# Reshaping a minibinder against an azoreductase

Our target was the FMN-dependent NADPH-azoreductase from Lactobacillaceae.

Target sequence: MKNIGIIIGSNRPNRISFDIATWVQKNLISSQFQTNLIDLAKVNLPWLAEPEIPAKGHYTLETTQKWRDLINQYDGFIIVYPQYNWGYPAILKNALDSLYSEWQGKPISTVVFGSHGGFQADIALSLVLQGLHMNKLPINLSISINDDMFSNHSFINIDDALAKYRPDVQQLGVCFENVLNNELL

Starting binder sequence: MSKKQRKRVRKARRKLKKVIRELGKEGALGTRQLLEEVDNFGDWAIDERPSEATIQLLAALIVADFERHNPRAARRLAKYFRAYAKALAER

Predicted starting complex, target first:
Amino acid sequence: MKNIGIIIGSNRPNRISFDIATWVQKNLISSQFQTNLIDLAKVNLPWLAEPEIPAKGHYTLETTQKWRDLINQYDGFIIVYPQYNWGYPAILKNALDSLYSEWQGKPISTVVFGSHGGFQADIALSLVLQGLHMNKLPINLSISINDDMFSNHSFINIDDALAKYRPDVQQLGVCFENVLNNELL
Amino acid sequence: MSKKQRKRVRKARRKLKKVIRELGKEGALGTRQLLEEVDNFGDWAIDERPSEATIQLLAALIVADFERHNPRAARRLAKYFRAYAKALAER
Repeated sequence: MKNIGIIIGSNRPNRISFDIATWVQKNLISSQFQTNLIDLAKVNLPWLAEPEIPAKGHYTLETTQKWRDLINQYDGFIIVYPQYNWGYPAILKNALDSLYSEWQGKPISTVVFGSHGGFQADIALSLVLQGLHMNKLPINLSISINDDMFSNHSFINIDDALAKYRPDVQQLGVCFENVLNNELL
Repeated sequence: MSKKQRKRVRKARRKLKKVIRELGKEGALGTRQLLEEVDNFGDWAIDERPSEATIQLLAALIVADFERHNPRAARRLAKYFRAYAKALAER
């Protein structure tokens, strides 16, 4: 059974990335892979402090080694994250920066959200993923959010708010199935 | 934004979205997200009024990302995206 890690790429209080990630997981239809949430707020990875660059693969800190071992359990990833200042959150960049070869070649899709769908952050993260030599899939989500969707920092009804994106999540599931089957070759 | 500029932007957006839908029918990948990005990109440019250089740069990067999986389709897309970005940059 193939494993896809859904990385929750933010850690601030009242973040909606967790809610969106669970919605993605719920709507990701497959009998060929399973998904697990990887909540960076709970992983609590310290700022990168390895003495050598990650490209050398010589990780000395236990926290880095545990992160490596966790990432090595996955065949692919989905990153769910907010757009912050036309970019992505610092916690997400740190998690990506802390490893190198462990990312290489793995299929990945992104689910960014923001007031204009987060397209600038999508561009910025795409460059990072290219630098890590990941296989960014052609199916990704740019979710536009607005104040009408929320009450007291929570979605009033996330299924209604994100309904127009459900076909994209379903297509992403098919895309992952195709890529993961071909990877066995 | 002037009435004349709004008309030019609307026309360019409509043409671009039509080409994207045609590319999707021809088998191009990721066109659903790209249709959303066209609206988001345009609304952003209208709301934030960034420099022409920034608008053109981000338009080119959107096309480059699409090209990764759709190299032939990206050539047709680039022409229409540039026209759209130009319309958005004019005042």

The structures and effects described here came from a structural model, so take them as likely predictions that no measurement has verified.

## 1. E36A

We began in the binder's second helix with E36A, which removed a glutamate that formed a salt bridge with target K164.

The replacement was predicted to be harmless, and the starting design remained our reference, the best design so far. Alanine found no lasting partner, while binder N40 gained a hydrogen bond to the backbone of target H116. Apparently that salt bridge had been worth little on balance.

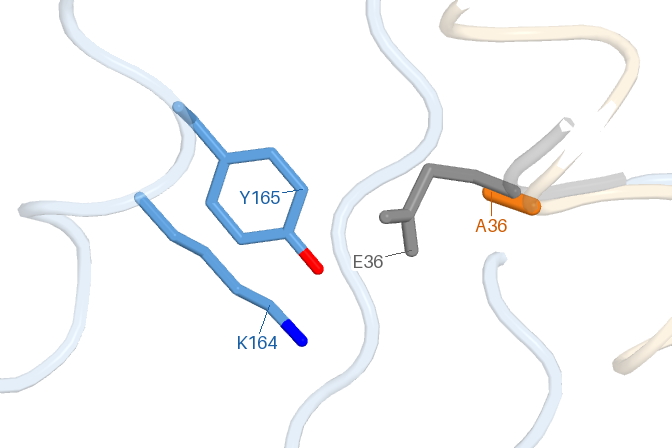
E36A beside target K164 and Y165, with the old side chain gray, the new one orange and the target's residues blue. Dashes in these pictures mark polar contacts in a single prediction; the discussion ignores those that don't recur across predictions.

## 2. E36R

Next, E36R reversed the charge of that same glutamate facing target K164.

Predicted binding was far stronger, and this variant became the reference. Despite the nearby positive charge of target K164, arginine hydrogen-bonded to its backbone, lay against Y165 and formed a salt bridge with D168. Binder Q33 also shifted from target N140 to I139, adding hydrogen bonds to D168 and Q171. In this background, the whole network probably contributed.

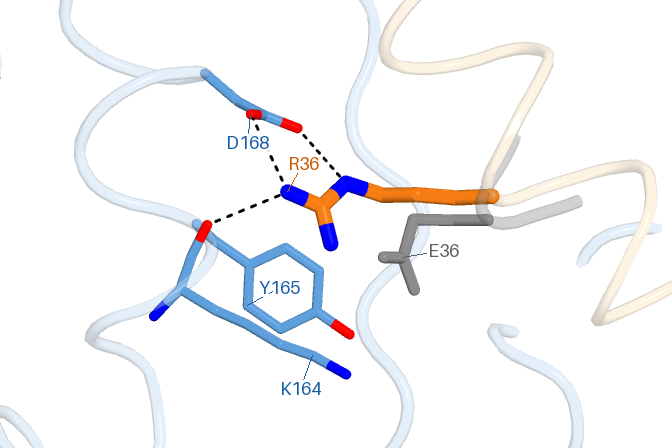
E36R with target K164, Y165 and D168.

## 3. F41L

Further along helix 2, F41L put leucine in place of a ring that rested on target F119.

Binding was predicted to weaken. Leucine still reached F119, but perhaps matched its flat surface less well than another aromatic ring. Binder Q33 also lost its new hydrogen bonds, so the cost may not have been purely local.

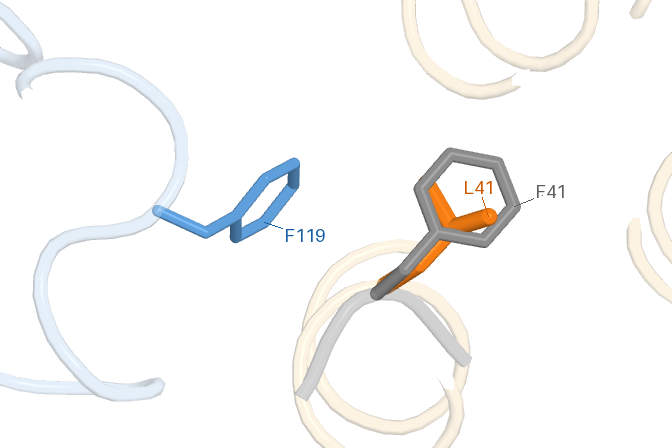
F41L beside target F119.

## 4. R36V

With R36V, a short, branched side chain replaced the arginine that engaged target K164, Y165 and D168.

This was predicted to be very harmful. The binder could no longer be placed reliably, leaving us no contacts to interpret. Losing arginine's reach may have mattered, as may valine's poor fit in helices, since the even shorter alanine had been tolerated in place of glutamate.

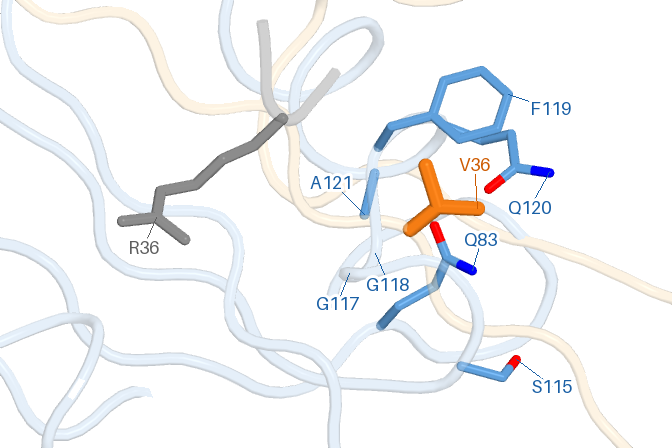
The R36V variant laid onto the reference's pose, with target residues including S115, F119 and Q120.

## 5. H69I

Over in helix 3, H69I replaced a histidine that touched target L137 and P138 and hydrogen-bonded to the backbone of K136.

Predicted binding was weaker. Isoleucine kept only the P138 contact. This target loop seemed to favor a side chain that could both cover its surface and satisfy a backbone polar group.

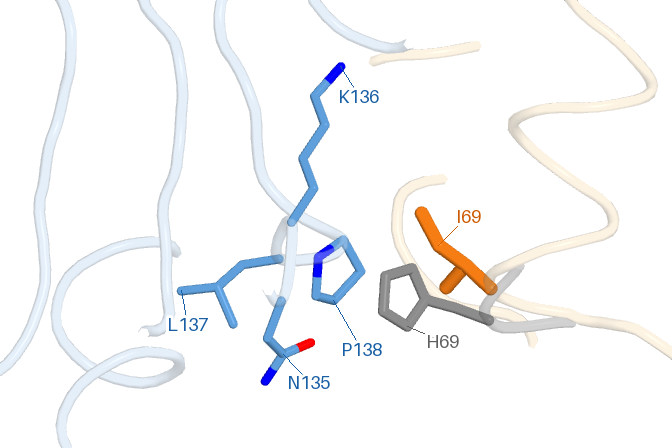
H69I along target N135, K136, L137 and P138.

## 6. L29V

In the binder loop preceding helix 2, L29V shortened a leucine that met target P138 and L185.

The prediction hardly moved, and the reference stayed. Valine gave up L185 but held P138, suggesting that a modest hydrophobic contact with the proline was enough.

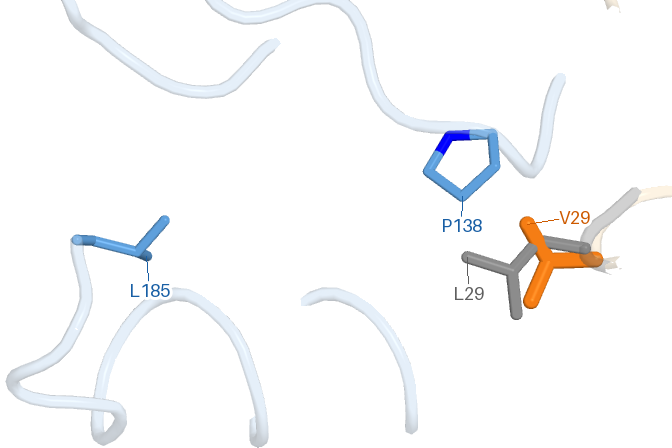
L29V near target P138 and L185.

## 7. Q33M

Now to helix 2 again, where Q33 leaned on target I139 and hydrogen-bonded to D168 and Q171. Q33M offered similar length without the amide.

The replacement was predicted to be harmful. Methionine touched I139 and D168 but made neither hydrogen bond. Binder R32 picked up a bond to target Q171, which apparently could not compensate.

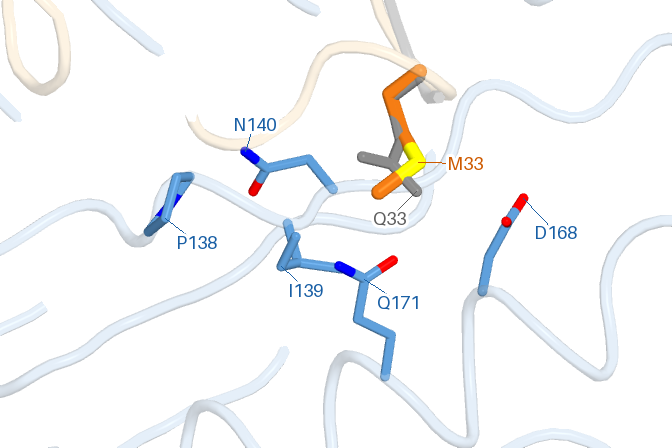
Q33M among target residues including I139, D168 and Q171.

## 8. N40L

N40L exchanged a helix 2 asparagine, lying against target H116, for a hydrophobic residue of similar shape.

Modelled binding came out weaker, even though leucine reached both H116 and G117. Asparagine had hydrogen-bonded to target S144 in the starting design, so a plausible reading was that this spot needed a polar group.

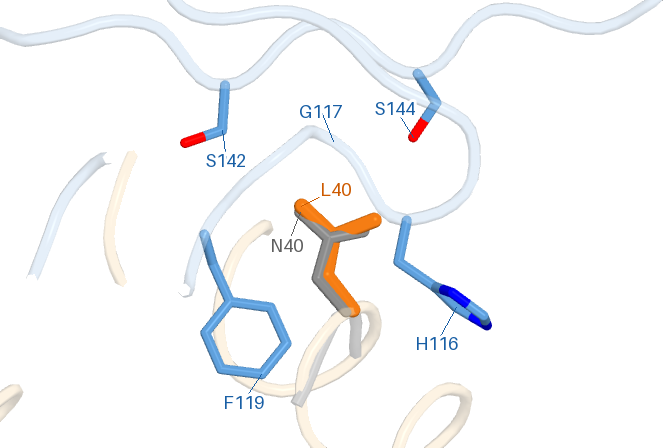
N40L near target H116, G117, S142 and S144.

## 9. I62R

What about a charge in helix 3? I62R replaced an isoleucine that sat against target F119.

It was predicted to be harmless, though it was not kept. Arginine formed a salt bridge with target D122 and touched I123, but approached the positive K136, while binder L58 lost contact with target F119. Gains and losses probably cancelled.

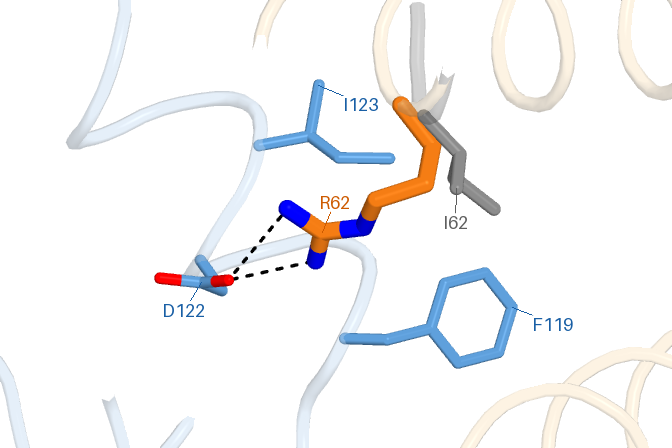
I62R with target F119, D122 and I123.

## 10. E37K

E37K reversed the charge of a helix 2 glutamate that touched target F119 and sat near the acidic D122.

This replacement was predicted to be helpful, and it joined R36 in a new reference. Lysine formed a salt bridge with D122, likely turning repulsion into attraction. Elsewhere, binder T54 met target W86, and binder R32 lost its salt bridge with target D168.

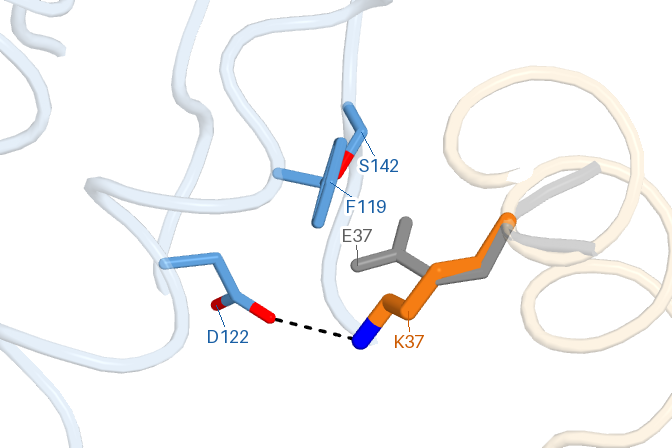
E37K with target F119, D122 and S142.

## 11. R68L

In helix 3, R68L removed the charge from a position resting against target Q130.

Predicted binding stayed about level, so the reference stood. Leucine also rested on Q130, although binder L58 slipped off target I123. The Q130 contact did not appear to require a charge.

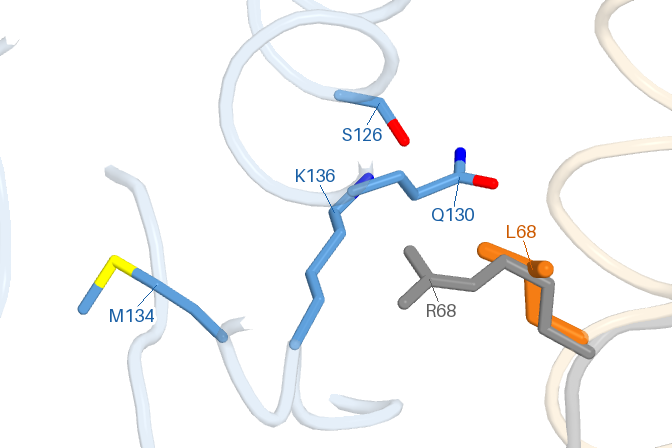
R68L near target S126, Q130, M134 and K136.

## 12. G30L

G30L added a side chain to the binder's loop, where glycine only grazed target P138 and I139.

Binding was predicted to be much weaker. Leucine pressed against both, but binder L29 lost target P138 and binder Q33 lost target I139. Despite new contacts with target D168 elsewhere, the bulk seemed to displace useful neighbors. The loop may also have needed glycine's backbone freedom.

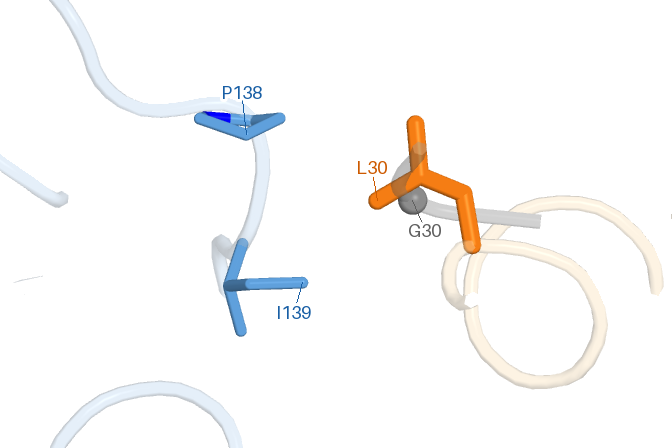
G30L beside target P138 and I139.

## 13. N40Y

We returned to binder N40, which now touched target H116 and hydrogen-bonded to S144. N40Y introduced a large ring with a hydroxyl.

The change was predicted to be harmless and was not adopted. Tyrosine spread across target H116, G117, S142 and S144, hydrogen-bonding to both serine backbones and to Y165. Its polarity might explain why it fared better than leucine, but the extra contacts brought no clear gain.

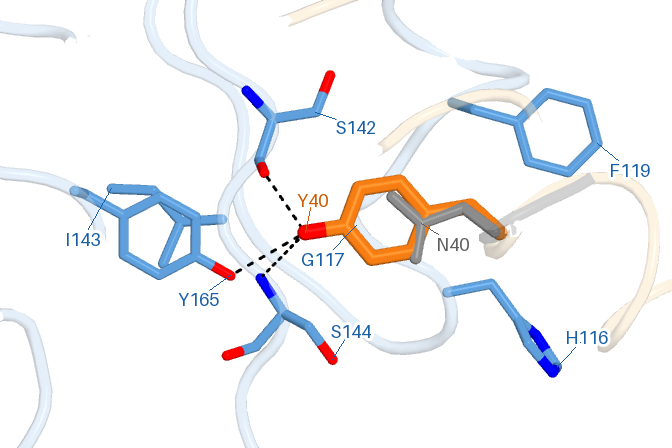
N40Y among target residues including H116, S142, S144 and Y165.

## 14. Q33V

Q33V shortened the glutamine that lay on target I139 and hydrogen-bonded to D168 and Q171.

The prediction was for weaker binding. Valine merely brushed target I139, N140 and D168, although binder R32 regained its salt bridge with D168. Together with methionine, this suggested that the position needed both reach and a polar tip.

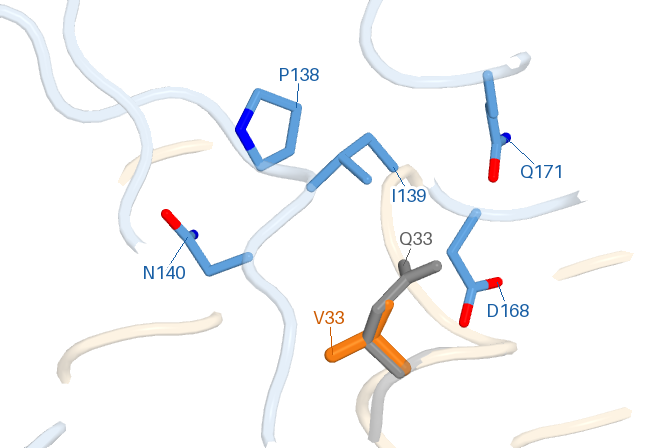
Q33V near target I139, N140, D168 and Q171.

## 15. L61Y

On helix 3, L61Y enlarged a leucine that contacted target I123.

Predicted binding was essentially unchanged, and leucine stayed. Tyrosine kept I123 and extended to target L127. There seemed to be room beside this hydrophobic stretch, but little reward for filling it.

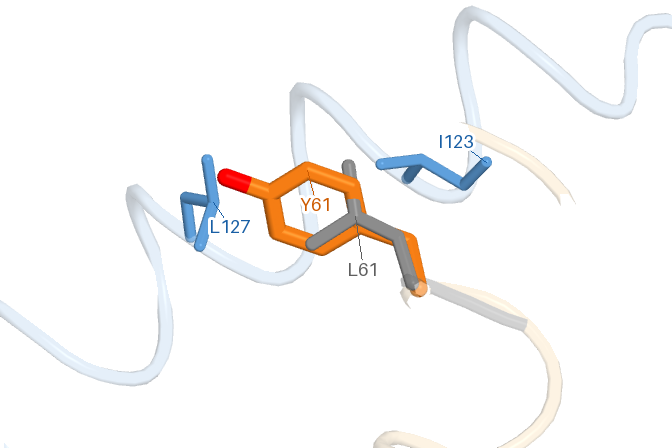
L61Y alongside target I123 and L127.

## 16. D43E

D43E lengthened an acidic residue in helix 2 that scarcely reached target H116.

This too was predicted to be harmless, leaving the reference in place. Glutamate remained just as marginal, probably because the position lay at the edge of the interface.

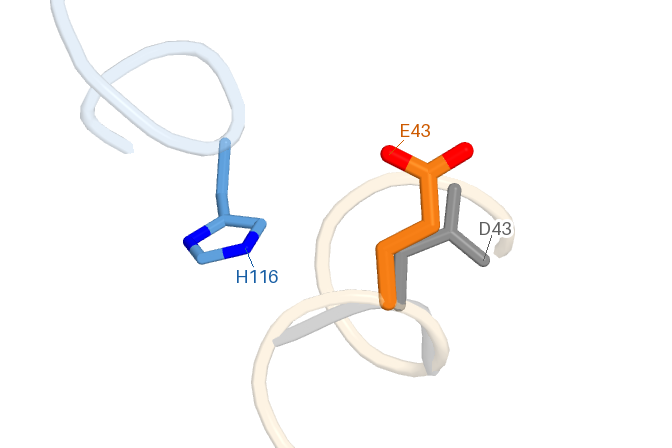
D43E near target H116.

## 17. K37H

With K37H, histidine replaced the lysine that formed a salt bridge with target D122.

The effect was predicted to be harmful. Histidine touched target F119 and D122 and hydrogen-bonded to the latter, but a mostly neutral ring likely made a poorer partner for that acid. Binder Q33 also turned toward D122, giving up its hydrogen bonds to target D168 and Q171.

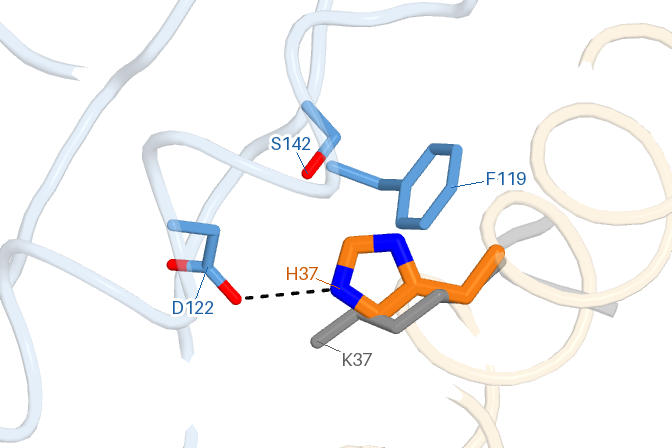
K37H with target F119, D122 and S142.

## 18. R36E

R36E restored the original glutamate, now beside binder K37, removing arginine's contacts with target K164, Y165 and D168.

Predicted binding was about the same, and the reference kept R36. Glutamate recovered its salt bridge with K164, while binder R32 reached the target's K164 backbone, P167 and D168, perhaps standing in for the missing arginine. Recall how much the opposite replacement had helped when binder position 37 was acidic: the value of R36 apparently depended on its neighbor.

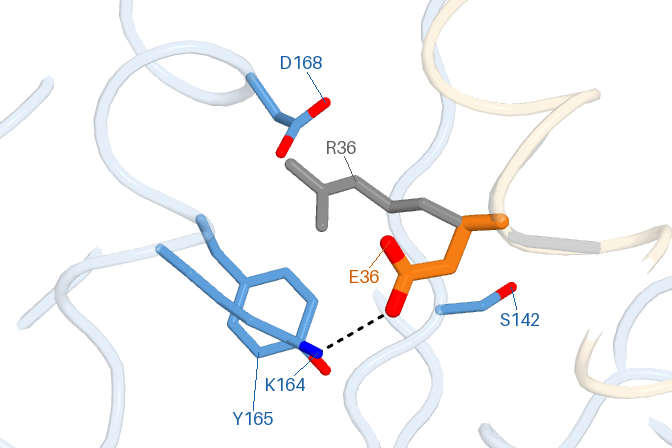
R36E with target S142, K164, Y165 and D168.

## What this target wanted from a binder

The best design carried E36R and E37K, and its predicted binding was far stronger than that of the start.

Final binder sequence: MSKKQRKRVRKARRKLKKVIRELGKEGALGTRQLLRKVDNFGDWAIDERPSEATIQLLAALIVADFERHNPRAARRLAKYFRAYAKALAER

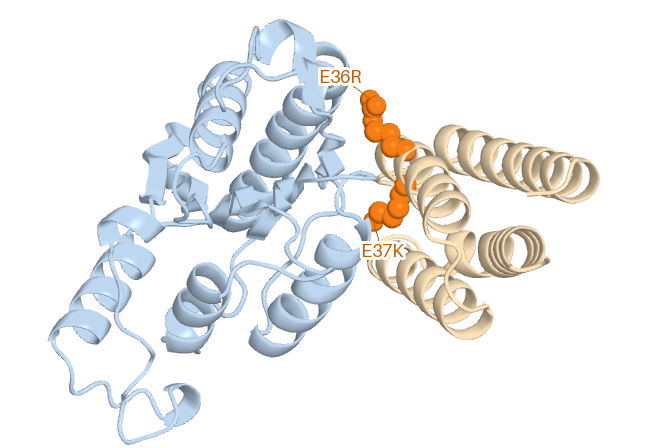
The final complex, with the target pale blue, the binder pale orange and the side chains from E36R and E37K as orange spheres.

The predictions favored a hydrophobic center. Binder F41 and W44, with L58, L61 and I62, covered the patch formed by target W86, F119 and I123. Phenylalanine was preferred to leucine at 41, while 61 and 62 tolerated larger residues. W44 and L58 went untested.

Around that center, they favored matching charges and hydrogen bonds: lysine at binder position 37 for target D122, glutamine at 33 for target D168 and Q171, a polar group at 40, and histidine at 69 for the target's K136 backbone. Arginine at 36 suited target D168, though glutamate did about as well once K37 was present.

They disfavored purely hydrophobic replacements at binder positions 33, 40 and 69, an acid or histidine at 37, and above all valine at 36 or leucine in place of G30. Simply touching more of the target was not enough to strengthen predicted binding.